Scientist: The target is the ATPase inhibitor subunit zeta from the Rhizobium/Agrobacterium group: MADRDSRRRYLEKRYILDFAMLQKTRMRRDELLADWAAKRLGRHDLQAYLVELRLAGQADPGDDDVLQKVLADLLGKGVAPSEDQIRTMMNEMMFEAAEALELEASAAARHPDIDSSKASRS

The starting design is a 63-residue minibinder: LSGLSKEEKEEAIEILKVINRALTRLLFQLEFEGPNSPKAREMAKKVEIILYPINATIERLKQ

A model of the two together, with the target as the first chain:
Amino acid sequence: MADRDSRRRYLEKRYILDFAMLQKTRMRRDELLADWAAKRLGRHDLQAYLVELRLAGQADPGDDDVLQKVLADLLGKGVAPSEDQIRTMMNEMMFEAAEALELEASAAARHPDIDSSKASRS
Amino acid sequence: LSGLSKEEKEEAIEILKVINRALTRLLFQLEFEGPNSPKAREMAKKVEIILYPINATIERLKQ
């Protein structure tokens, strides 16, 4: 219980509550969101859909334009969940994105760092 | 402006980072944890508009 809460607070502070990192995390979240939405839309051109989401998000500050774009597309196909459900998913995807960025940063720094600490002879 | 010492620039950066963290937390709460209302979304947009020049100033001070 406390470990999961502590992990989320750590990811918030590192990736979500610093504005530069929040922007980077949003970029990665958009990849997760595009993949989910494209599957519901029956689209196989995932990169094209991701570009559409990112263009929608440039109109105004914040995430509302991205959410409204996804909602409108899904409504047009009759497969839309509620706006609140999409917002909840986007929030969870922020944490998934932050975790992915943390893992990528660890791997980029040195893949053997984890192995060398386990390889300690003591 | 460019009259700040290296030490003064570093302190200004730390002050701005505290503000940046507080405003970014408010932004996240308004967009994802808050009441999900048009007012909260309007407030979030205002907060994000403020965050851009704060981050630009931090970057200028690092130069």

Where does it sit?

Colleague: Its two helices meet the target around Phe19. Nearby, the target offers nonpolar Ile16, Leu17, Leu22, Pro61 and Phe95, along with charged Glu12, Arg26 and Arg87. All structures and binding outcomes here are computed, not measured in a laboratory.

Scientist: What does tryptophan in place of Leu51 do?

Colleague: That leucine, on the binder's second helix, rests against target Phe19. Computed binding goes down sharply, and no reliable pose emerges. The large indole may not fit where leucine does.

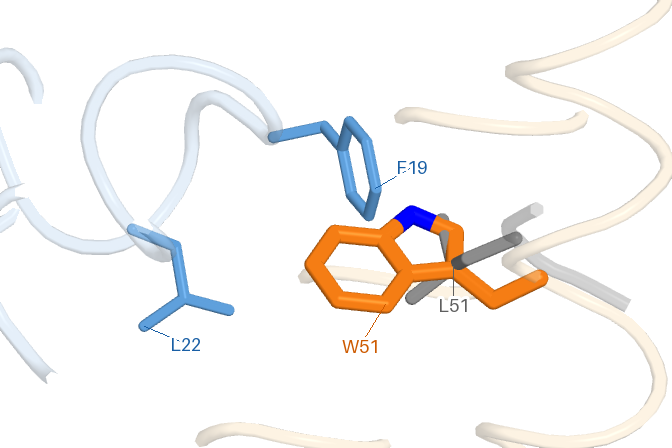
Tryptophan (orange) in place of binder Leu51 (gray), with target Phe19 and Leu22 in blue. Throughout, dashed lines are the polar contacts of just the one model drawn; the discussion ignores those that don't recur across predictions.

Scientist: And tryptophan in place of Glu48, on the same helix?

Colleague: The glutamate forms a salt bridge with target Arg26, hydrogen-bonds to the Gly62 backbone, and touches Phe19 and Pro61. The swap is predicted to impair binding. The binder's placement becomes uncertain, plausibly because tryptophan cannot reproduce the carboxylate's polar contacts.

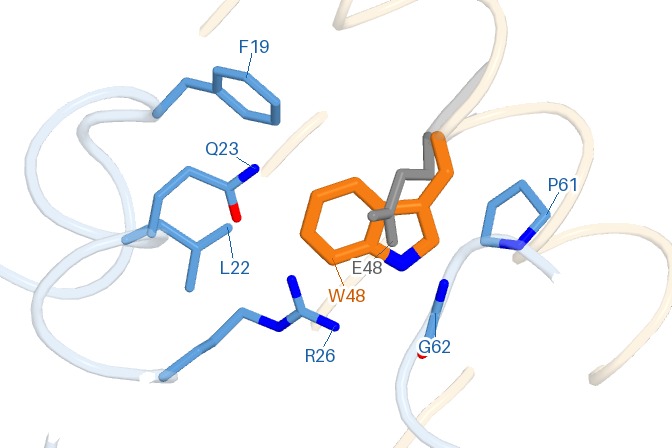
Tryptophan in place of Glu48, near target Arg26, Pro61 and Gly62.

Scientist: How about tyrosine in place of Leu51, against target Phe19?

Colleague: The modelled interaction gets much weaker. There is no dependable structure to inspect, but an aromatic ring again seems a poor match for this space.

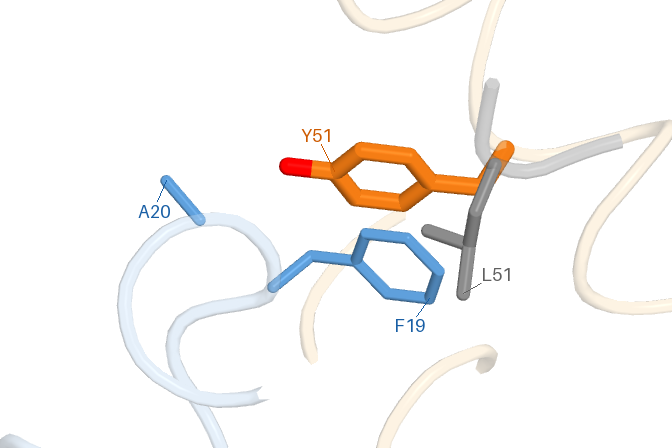
Tyrosine in place of Leu51, with target Phe19 and Ala20.

Scientist: On the first helix, what about tyrosine in place of Thr24?

Colleague: The threonine nestles among target Leu17, Asp18 and Leu22 and hydrogen-bonds to the Phe19 backbone. This swap is computed to be highly unfavorable, leaving the pose unresolved. Tyrosine has a hydroxyl too, but probably holds it too far out.

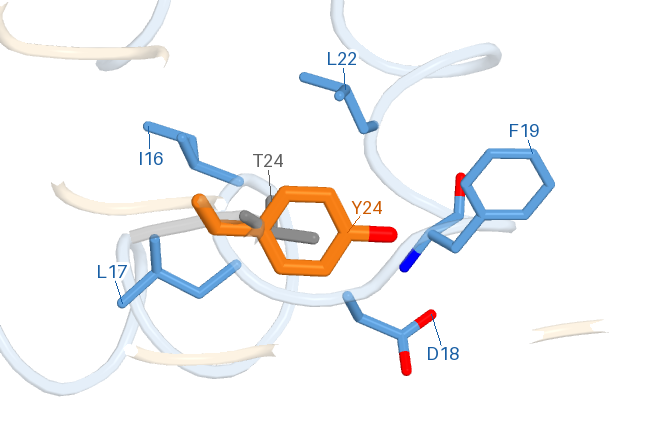
Tyrosine in place of Thr24, beside target Leu17, Asp18, Phe19 and Leu22.

Scientist: What happens to the contact with target Phe19 given isoleucine in place of Leu51?

Colleague: Computed binding goes down, though less than with the aromatics. The contacts cannot be read with confidence. Since isoleucine matches leucine in size but branches earlier, shape appears to matter as well as bulk.

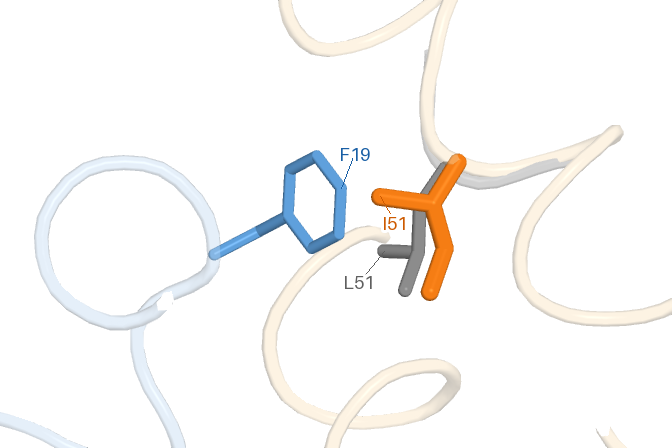
Isoleucine in place of Leu51, next to target Phe19.

Scientist: The next round puts valine in place of Pro35.

Colleague: That first-helix proline has no consistent contact with the target. The modelled interaction gets much stronger, making this the current lead. Valine lies against target Thr88 and Asn91. Elsewhere, binder Phe28 and Gln29 reach target Arg8, binder Phe32 leaves target Asn91, and binder Glu33 is no longer near the like-charged target Glu12. Replacing rigid proline may both add packing and let the helix settle differently.

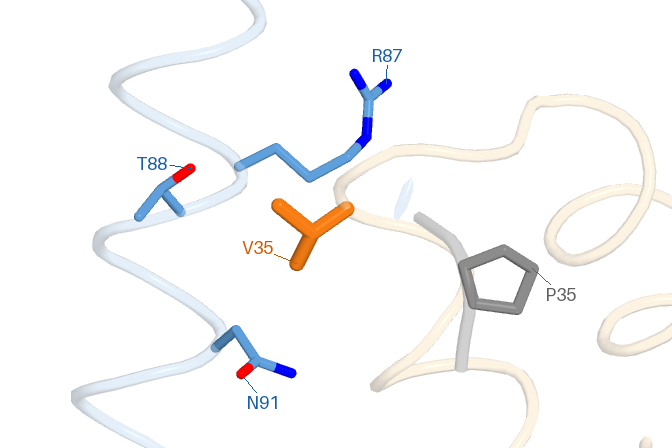
Valine in place of Pro35, with the old binder overlaid on the new pose, near target Arg87, Thr88 and Asn91.

Scientist: Keeping that valine, what does arginine in place of Thr24 do?

Colleague: Here the threonine touches target Asp18, Phe19 and Leu22, still bonded to the Phe19 backbone. Arginine is predicted to impair binding severely. It hydrogen-bonds to the backbone of target Tyr15 and Ile16 instead, while binder Asn20 and Leu27 lose their hold on target Phe19. The new bonds apparently cannot make up for the disrupted fit.

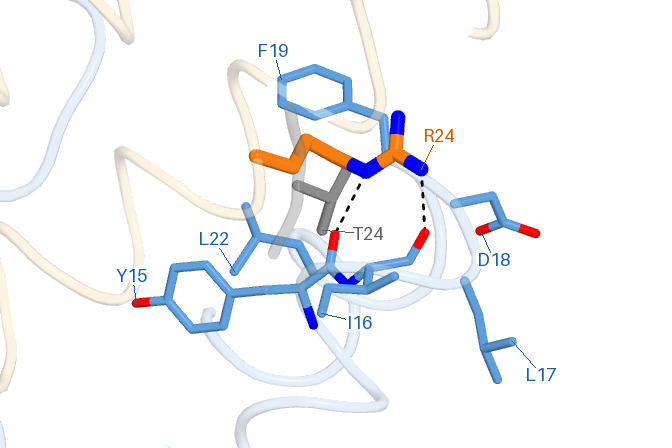
Arginine in place of Thr24, with target Tyr15, Ile16, Asp18 and Phe19.

Scientist: And valine in place of Ile49, which touches target Pro61 from the second helix?

Colleague: Computed binding is essentially unchanged, so the current lead keeps isoleucine. Valine reaches the same proline, suggesting that the extra carbon contributes little.

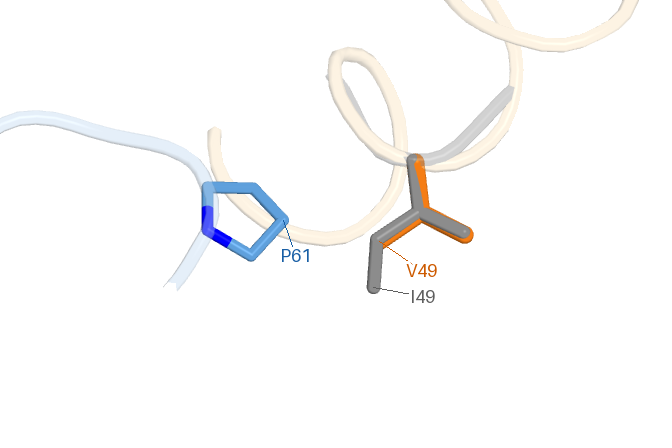
Valine in place of Ile49, beside target Pro61.

Scientist: What about isoleucine in place of Thr24, at that hydrogen bond to target Phe19?

Colleague: It is computed to be strongly unfavorable. No trustworthy pose results, but isoleucine is larger and lacks a hydroxyl, and either could matter.

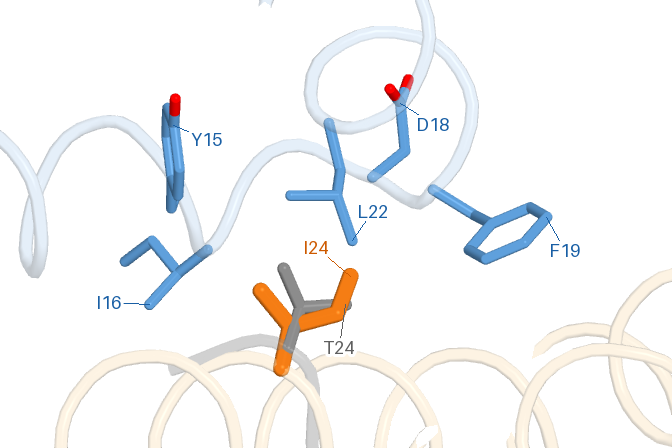
Isoleucine in place of Thr24, near target Asp18, Phe19 and Leu22.

Scientist: Valine in place of Thr24 puts nearly the same shape against those target residues. How does it fare?

Colleague: Computed binding goes down steeply. Valine still touches target Asp18 and Phe19, but the backbone hydrogen bond disappears, as does the one from binder Asn20. With size preserved, this points to threonine's hydroxyl as the important feature.

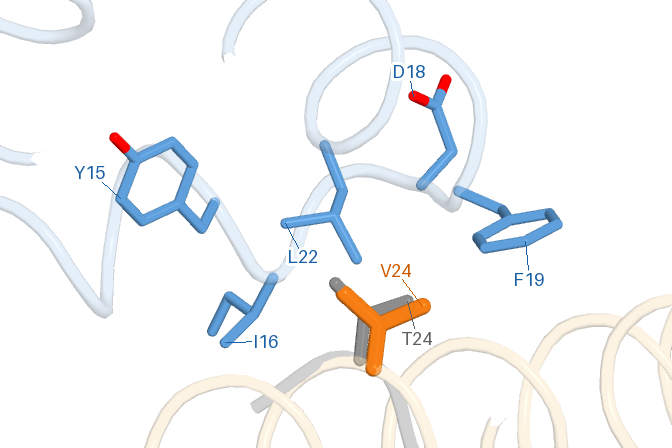
Valine in place of Thr24, with target Asp18, Phe19 and Leu22.

Scientist: What does histidine in place of Asn20 do?

Colleague: The asparagine, a helical turn from binder Thr24, also hydrogen-bonds to the target's Phe19 backbone. The modelled interaction gets far weaker, with no clear bound arrangement. A rigid ring may be unable to match the amide's bonding geometry.

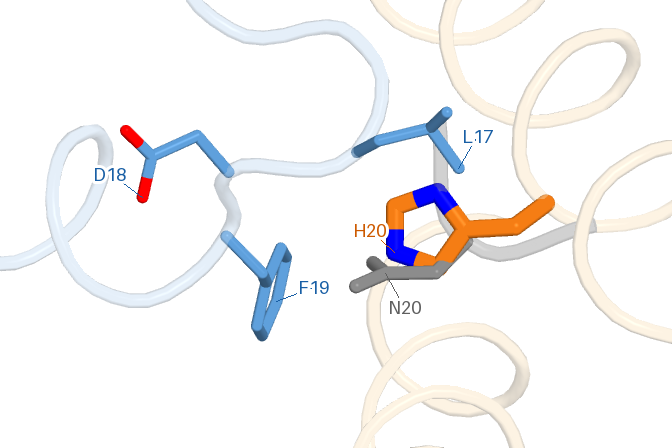
Histidine in place of Asn20, near target Leu17, Asp18 and Phe19.

Scientist: And methionine in place of Asn55, which meets target Phe19 from the second helix?

Colleague: Predicted binding holds about level, and the swap is not kept. Methionine also leans on Phe19, so this contact seems to accept polar or nonpolar character.

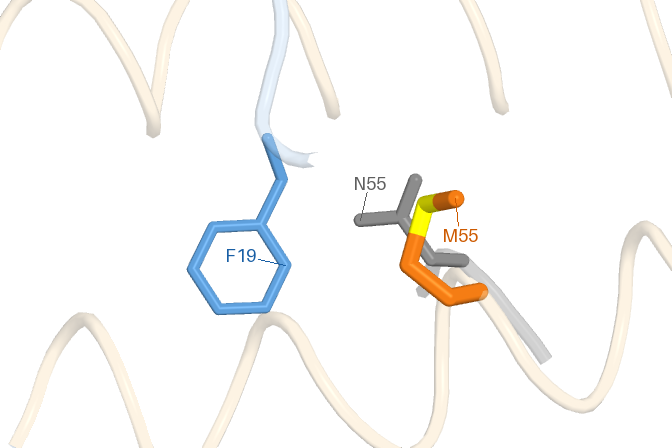
Methionine in place of Asn55, beside target Phe19.

Scientist: How about isoleucine in place of Arg25?

Colleague: This first-helix arginine forms a salt bridge with target Glu12. The modelled interaction stays about as strong, and arginine remains. Isoleucine touches Glu12 without pairing charges. Binder Phe28 gains target Leu11, while binder Asn20 and Gln29 lose hydrogen bonds. Either the salt bridge adds little or the new packing offsets the losses.

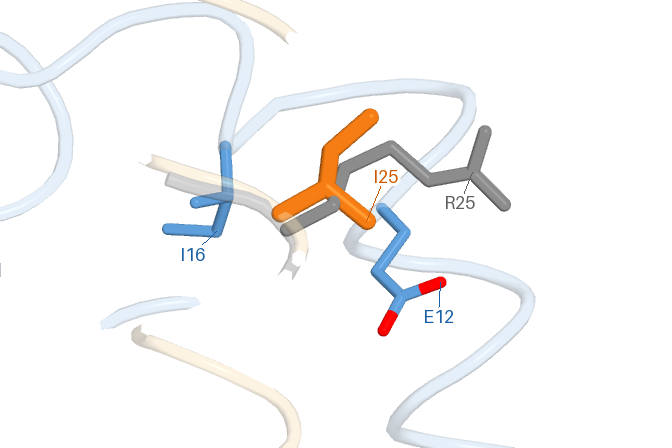
Isoleucine in place of Arg25, with target Glu12 and Ile16.

Scientist: Further along that helix, what about lysine in place of Phe32?

Colleague: In the current lead, the ring contacts target Arg4, Arg8 and Phe95. Lysine is predicted to improve binding and is carried forward. It retains Phe95 and forms a salt bridge with target Glu12, so its hydrocarbon stem and charged tip probably suit this mixed surface. Other shifts may contribute: binder Arg21, Thr24 and Glu31 gain contacts with target Leu17, Ile16 and Asn91, respectively, while some contacts with target Arg8 and Phe19 go.

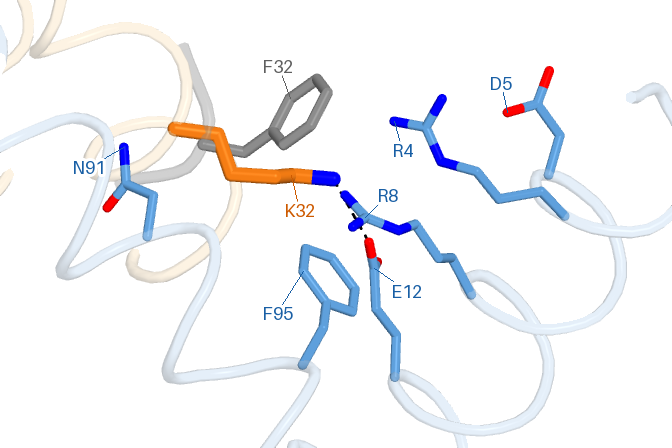
Lysine in place of Phe32, near target Arg4, Arg8, Glu12 and Phe95.

Scientist: On that new lead, what does isoleucine in place of Phe28 do?

Colleague: This first-helix ring sits among target Glu12, Ile16, Met94 and Phe95. Computed binding goes down a long way. Isoleucine reaches only Ile16, and binder Lys32 loses target Phe95 too. The ring's breadth is probably needed to span this patch.

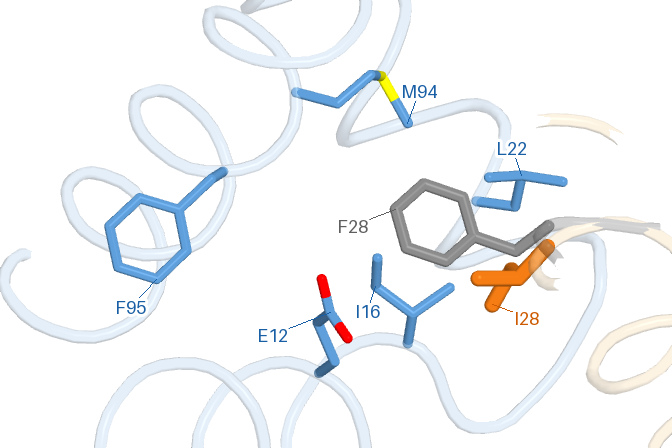
Isoleucine in place of Phe28, with target Glu12, Ile16, Met94 and Phe95.

Scientist: And lysine in place of Glu31, a turn away?

Colleague: The glutamate pairs with target Arg26 and sits near the like-charged Asp63, while its backbone hydrogen-bonds to target Asn91. Reversing the charge is computed to be very unfavorable, and the binder has no convincing placement. Trading attraction to Arg26 for repulsion likely outweighs any benefit near Asp63.

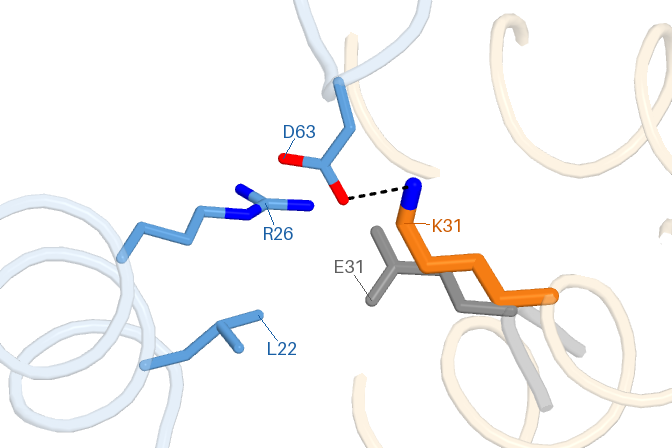
Lysine in place of Glu31, near target Leu22, Arg26 and Asp63.

Scientist: What about phenylalanine in place of Glu48, the other partner of target Arg26?

Colleague: The modelled interaction gets much weaker, and the pose is again in doubt. As with tryptophan, an aromatic surface seems no substitute for the salt bridge and the bond to target Gly62.

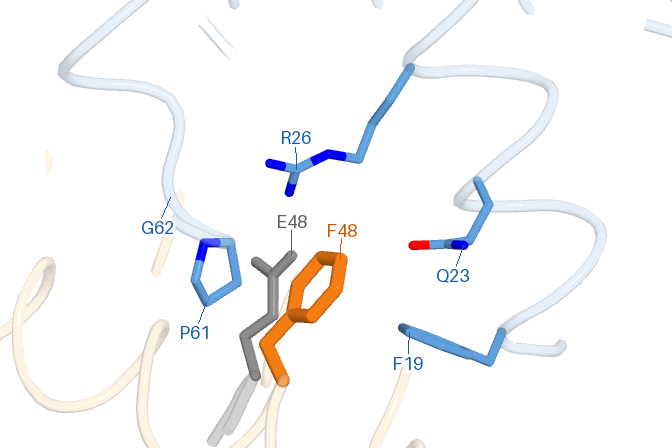
Phenylalanine in place of Glu48, with target Phe19, Arg26, Pro61 and Gly62.

Scientist: What does glutamate in place of Val35 do?

Colleague: In the current lead, the valine rests against target Arg87. The swap is predicted to impair binding greatly. Glutamate touches Arg87 but forms no salt bridge, and distant contacts rearrange, with binder Asn20 losing its bond to target Phe19. The local contacts do not explain so large a drop.

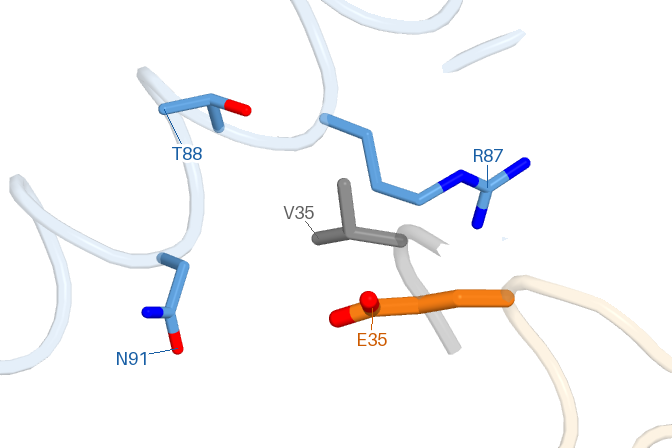
Glutamate in place of Val35, beside target Arg87, Thr88 and Asn91.

Scientist: Which design comes out best overall?

Colleague: The one with valine in place of Pro35 and lysine in place of Phe32. Its interface is confidently modelled, and its computed binding is far stronger than the starting design's. Its sequence is: LSGLSKEEKEEAIEILKVINRALTRLLFQLEKEGVNSPKAREMAKKVEIILYPINATIERLKQ

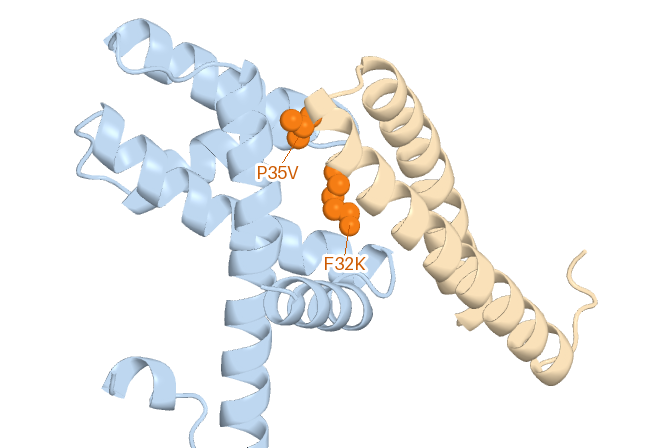
The whole final complex, with the target pale blue, the binder pale orange, and binder Val35 and Lys32 as orange spheres.

Scientist: So what does this target want from a binder?

Colleague: The predictions favor small polar side chains, binder Asn20 and Thr24, that hydrogen-bond to the target's Phe19 backbone, with binder Leu51 packed against that residue. They favor two acids, binder Glu31 and Glu48, around target Arg26, and the broad ring of binder Phe28 across target Ile16, Met94 and Phe95. Lysine suits binder position 32, beside target Glu12, and valine suits position 35. Binder positions 25, 49 and 55 look more tolerant, though each has just one swap behind it.

They disfavor enlarging binder position 24 or removing its hydroxyl, histidine at 20, aromatics at 48 or 51, isoleucine at 28 or 51, lysine at 31, and proline or glutamate at 35.